The target is PHD finger protein ALFIN-LIKE.

Target sequence: MASSSPRTVEEIFKDYNARHSALVRALTYDVDDFYSQCDPDKENLCLYGHPNEAWEVALPAEEVPPELPEPALGINFARDGMNRKDWLSLVAVHSDCWLLSVAFYFGARLNRNERYTILASVFSPCEL

Starting minibinder sequence: MDLKKLTKKMLRKAIKKFKIVVKKSQFATIVGIITKVLKPFKKFDPNATEEEIEEFARDYAEVMVVESNEFKESILEMLGENGYDDDNQ

All structures and binding effects here are computed predictions, not laboratory measurements.

## Round 1: V63A

V63A shortens binder Val63, which lies in helix 3 against target Leu100, Leu119 and Phe123. From what the model says, the replacement likely diminishes binding. Alanine reaches only Phe123, probably leaving this hydrophobic patch underfilled. The starting sequence remains the working design.

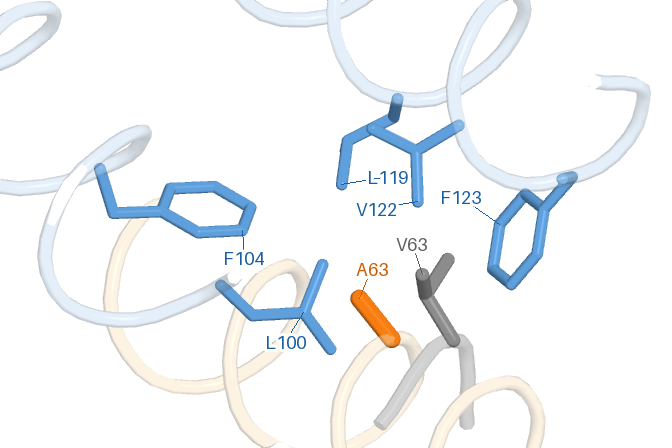
V63A near target Leu100, Leu119 and Phe123, with the old side chain gray, the new one orange and target residues blue. Throughout, dashed lines are the polar contacts of just the one model drawn; some don't hold up in repeat predictions, and the text doesn't count them.

## Round 2: I75A/L79F

In binder helix 3, Ile75 touches target Val24, Leu27 and Thr28, while Leu79 touches target Thr28 and Val31. Bottom line on I75A/L79F: much poorer predicted binding. The variant cannot be placed reliably on the target, so its contacts are unknown. A cavity at 75 or crowding at 79 could be responsible, and both replacements are dropped.

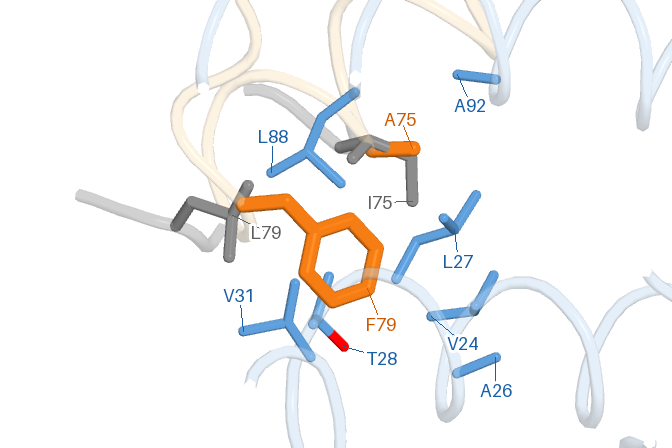
I75A/L79F laid onto the earlier design's pose, near target Val24, Leu27, Thr28 and Val31.

## Round 3: Q26L

Binder Gln26, in helix 2, rests against target Leu90, Val93 and His94. Grafting Q26L onto the working design is predicted to loosen its grip. Leucine retains only Val93, and the binder shifts, losing helix 2 contacts with target Cys97 and Ser101 while gaining others elsewhere. The longer, polar glutamine may help seat the helix, and it stays.

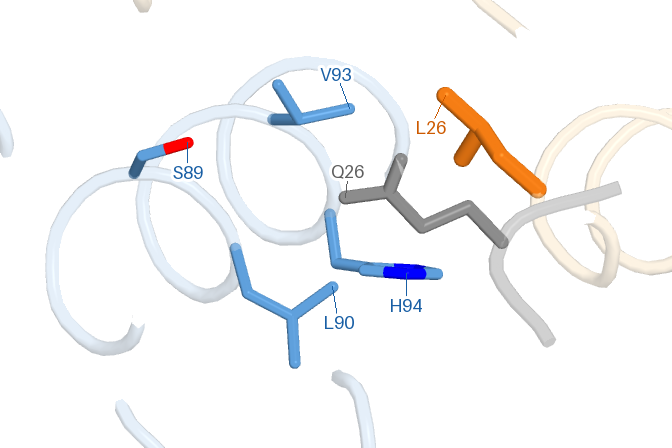
Q26L beside target Leu90, Val93 and His94.

## Round 4: V63L

V63L enlarges the binder valine that meets target Leu100, Leu119 and Phe123. Swap it in and the design is expected to end up a weaker binder. Leucine keeps Phe123 but trades the two leucines for target Phe104. With alanine also unfavorable, the site seems to suit valine's compact, branched shape, which is retained.

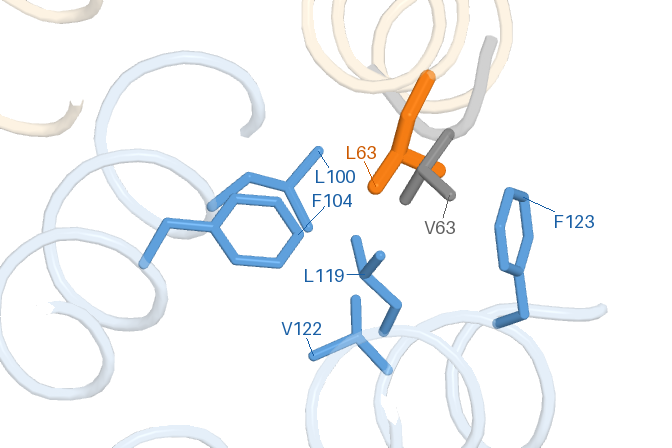
V63L among target Leu100, Phe104, Leu119 and Phe123.

## Round 5: I33Y

Binder Ile33, in helix 2, touches target Cys97. A quick computational pass on I33Y: it seems to help binding greatly. Tyrosine keeps Cys97, adds target Pro69, Trp98 and Ser101, and hydrogen-bonds to the backbone of target Glu70. The ring probably fills space beyond isoleucine's reach while the hydroxyl anchors it to the loop. I33Y enters the working design.

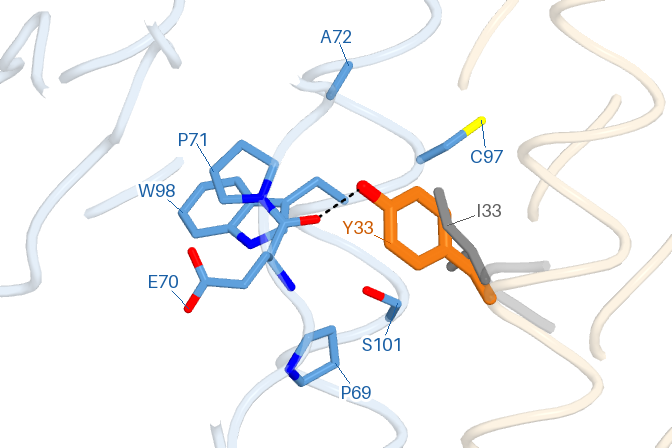
I33Y with target Pro69, Glu70, Cys97, Trp98 and Ser101.

## Round 6: I75F

I75F puts a ring where binder Ile75 meets target Val24, Leu27 and Thr28. In silico, the variant's affinity declines sharply relative to the working design. No dependable bound arrangement emerges, so contacts cannot explain the drop, though phenylalanine may be too bulky against this target helix. Ile75 stays.

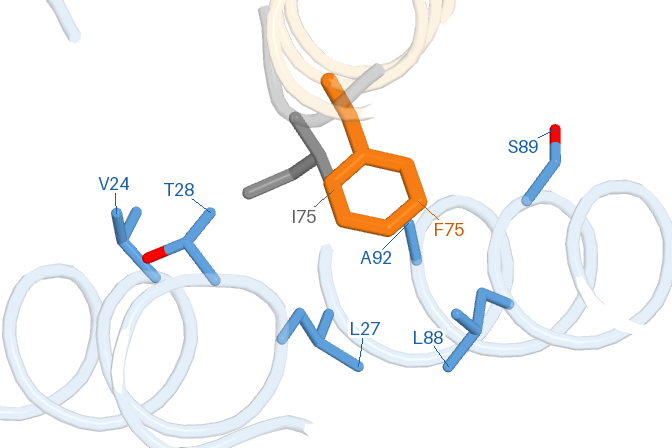
I75F near target Val24, Leu27 and Thr28.

## Round 7: S25T/F71Y

Binder Ser25, in helix 2, grazes target Leu90 and His94. Binder Phe71, in helix 3, nestles among target residues including His20, Val24, Leu27, Ala92 and Asp96. According to the model, S25T/F71Y likely diminishes binding substantially.

Threonine makes no lasting contact, tyrosine keeps those five neighbors, and binder Tyr33 and Lys36 lose target Pro69. Burying a hydroxyl in a largely nonpolar pocket may be costly, but the two effects cannot be separated. Neither replacement is kept.

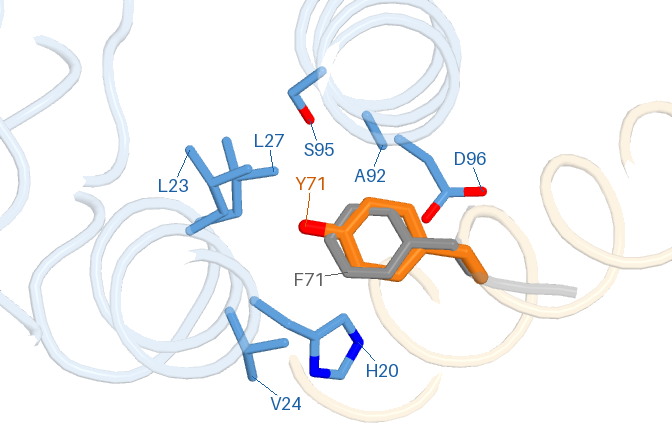
F71Y among target His20, Val24, Leu27, Ala92 and Asp96.

## Round 8: E62K

E62K reverses the charge of binder Glu62, a helix 3 residue that skims target Phe123. The predicted bottom line is poorer binding. Lysine only brushes target Cys126, and these faint contacts do not explain the result. Glu62 remains.

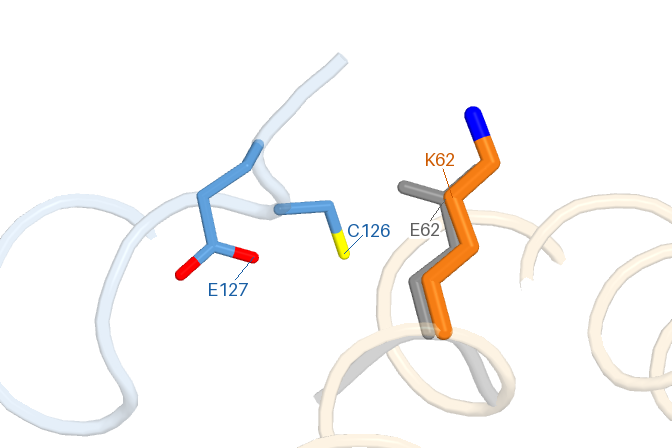
E62K near target Cys126 and Glu127.

## Round 9: P40R

Binder Pro40, in helix 2, has no persistent target contact in the working design. Grafting on P40R improves the modelled grip. Arginine forms a salt bridge with target Glu67, lies against target Tyr105 and Ala108, and hydrogen-bonds to the Tyr105 backbone. These gains apparently outweigh two salt bridges lost elsewhere, to target Arg112 and Arg115, and removing proline may also steady the helix. P40R is carried forward.

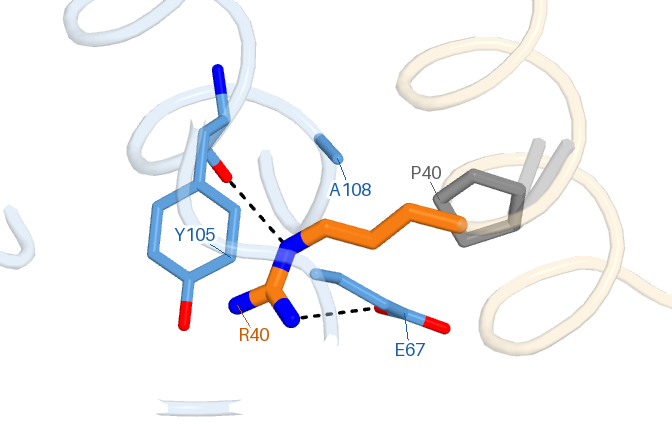
P40R with target Glu67, Tyr105 and Ala108.

## Round 10: D45H

Binder Asp45, in the loop after helix 2, now lacks a stable target partner. Swap in D45H and the variant is predicted to bind much like the working design. Histidine hydrogen-bonds to the backbone of target Ala108 and Leu110, perhaps only repaying the cost of displacing water. The working design is unchanged.

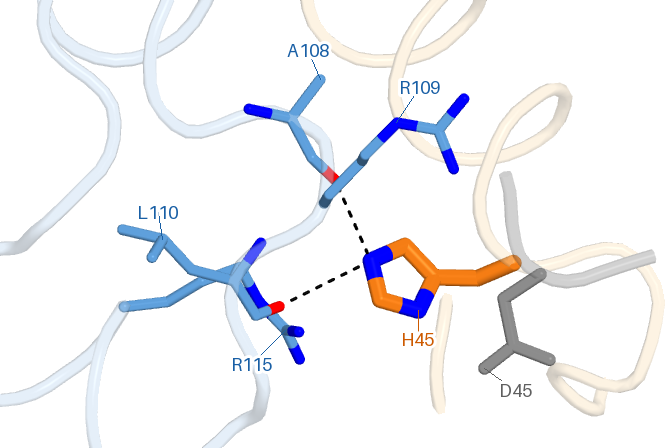
D45H beside target Ala108, Arg109, Leu110 and Arg115.

## Round 11: S25R

Binder Ser25 makes only glancing contact with target His94. On a quick pass through the model, S25R seems to hurt binding. Arginine merely skims target Leu73 and His94, and binder Arg40 loses its salt bridge to target Glu67. The long, charged side chain may disturb the fit without finding a partner, and it is not adopted.

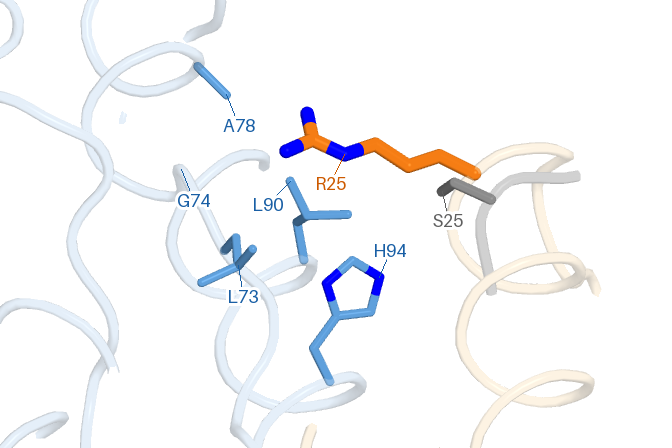
S25R near target Leu73, Leu90 and His94.

## Round 12: E67M/F71Y

Binder Glu67, in helix 3, sits near the like charges of target Asp96 and Glu127. Binder Phe71 contacts target His20, Val24, Leu27, Ala92 and Asp96. In silico, the affinity of E67M/F71Y falls far below that of the working design.

Methionine reaches target Phe123, and tyrosine keeps the same neighbors. Both variants containing F71Y fare badly, which casts suspicion on the hydroxyl, although F71Y is never tested alone. The pair is dropped.

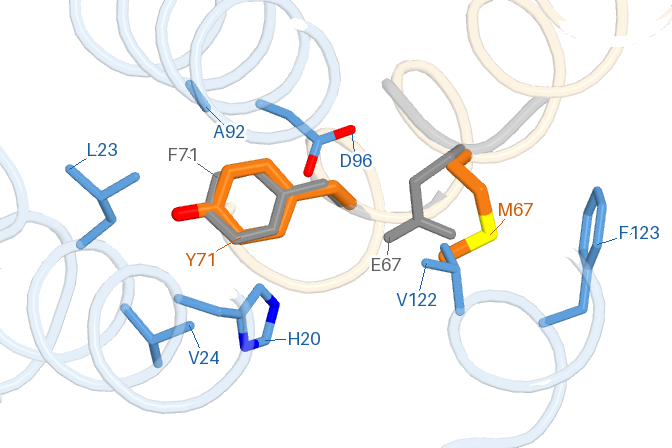
E67M/F71Y with target His20, Val24, Ala92, Asp96 and Phe123.

## Round 13: F44W/E55K

Binder Phe44, in helix 2, touches target Ala108 and Arg109. Binder Glu55, in helix 3, forms a salt bridge with target Arg112 and a hydrogen bond with target Tyr116. From what the model says, F44W/E55K likely weakens binding.

Tryptophan spreads across target Phe104, Tyr105, Gly107, Ala108 and Arg115, while lysine loses both polar links. A positive charge near Arg112 may outweigh the added packing, though the larger ring could also be at fault. Neither is kept.

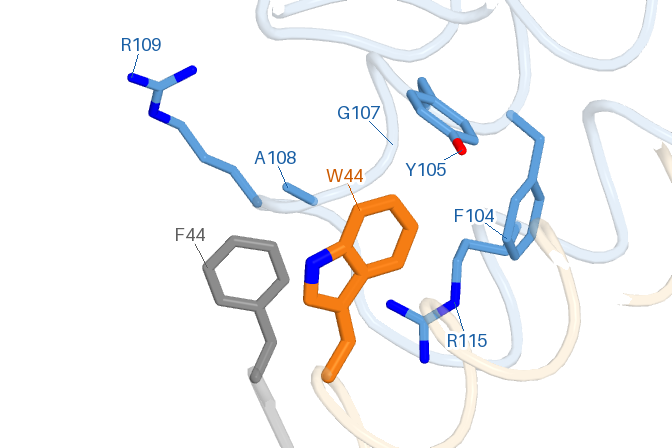
F44W against target Phe104, Tyr105, Ala108, Arg109 and Arg115.

## Round 14: D85L

Binder Asp85, in helix 4, lightly brushes target Lys85. Bottom line on D85L: predicted binding is essentially unaffected. Leucine settles against that lysine, but contact with one flexible side chain probably adds little. The aspartate stays.

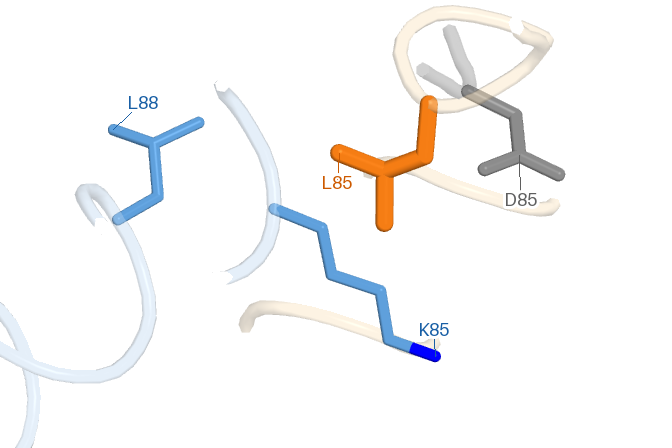
D85L beside target Lys85 and Leu88.

## Round 15: V37L/D45H

Binder Val37, in helix 2, touches target Phe104, while binder Asp45 has no regular partner. Grafting V37L/D45H onto the working design tightens its predicted grip. Leucine spans target Phe104 and Tyr105, and histidine again bonds to the backbone of target Ala108 and Leu110, although binder Arg40 loses its salt bridge. Because D45H alone is neutral, leucine's wider reach over the aromatic rings probably supplies the gain, alone or together with histidine. Both are carried forward.

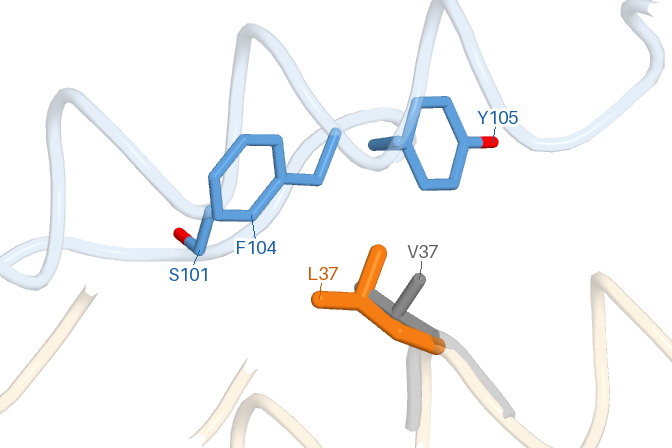
V37L against target Ser101, Phe104 and Tyr105.

## Round 16: F41Y/E62D

Binder Phe41, in helix 2, leans on target Arg115, and binder Glu62 has no consistent contact. Swap in F41Y/E62D and computed binding ends up about level with the working design. Tyrosine keeps the Arg115 contact and aspartate stays unengaged, so the interface appears little altered. Neither is adopted.

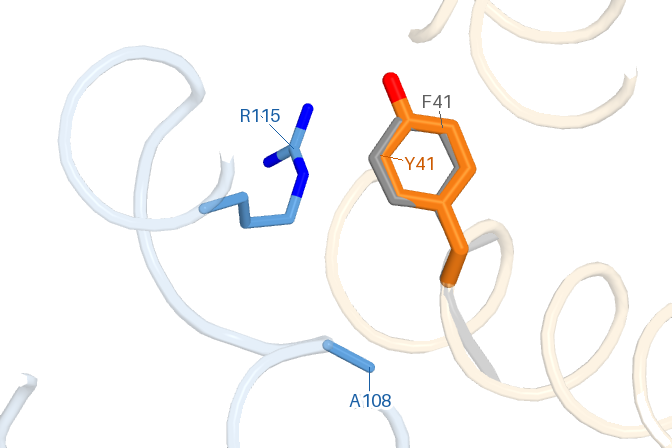
F41Y near target Ala108 and Arg115.

## Round 17: E67L

Binder Glu67 touches target Leu100 and lies close to the negative charge of target Asp96. In silico, the E67L variant's affinity is on par with the working design. Leucine removes that repulsion and contacts target Leu100, Val122 and Phe123. Hydrogen bonds lost elsewhere, to target His94 and Tyr105, may offset the benefit. The glutamate stays.

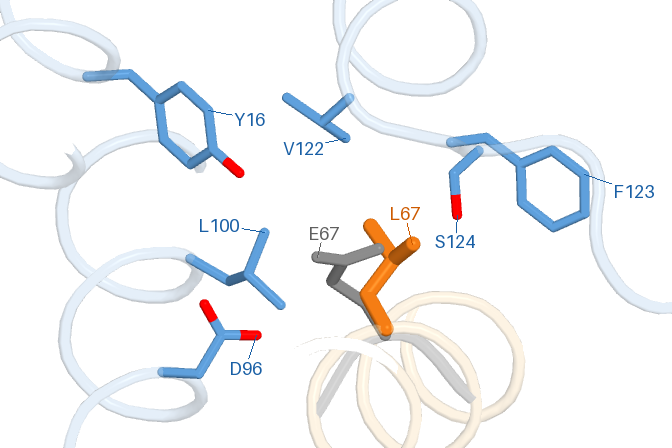
E67L among target Asp96, Leu100, Val122 and Phe123.

## The final design

The best design in the series carries I33Y/V37L/P40R/D45H. It is predicted to bind far better than the start, with a confidently modelled interface.

Final sequence: MDLKKLTKKMLRKAIKKFKIVVKKSQFATIVGYITKLLKRFKKFHPNATEEEIEEFARDYAEVMVVESNEFKESILEMLGENGYDDDNQ

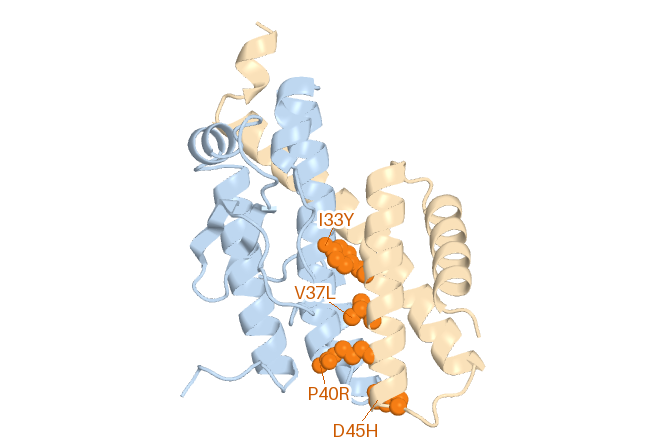
The final complex, with the target pale blue, the binder pale orange and side chains that differ from the start as orange spheres.

## What this target wants

Along binder helix 2, the predictions favor added reach at three positions. Tyr33 gives the largest gain, combining packing around target Trp98 with a backbone hydrogen bond. Binder Leu37 covers target Phe104 and Tyr105, and binder Arg40 hydrogen-bonds to that tyrosine. In the binder's adjoining loop, His45 is compatible but shows no benefit alone. Serine is preferred to arginine at 25, and glutamine to leucine at 26.

Along binder helix 3, the predictions favor closely fitted nonpolar side chains: Val63 against target Leu119 and Phe123, and Phe71, Ile75 and Leu79 along the target stretch from His20 to Val31. Glutamate is worth keeping at 55, opposite target Arg112.

They argue against alanine or leucine at 63, phenylalanine at 75 and lysine at 62. F71Y, I75A/L79F and F44W/E55K also look risky, though that evidence comes only from paired replacements. Extra nonpolar contact at binder positions 67 and 85 brings no predicted gain.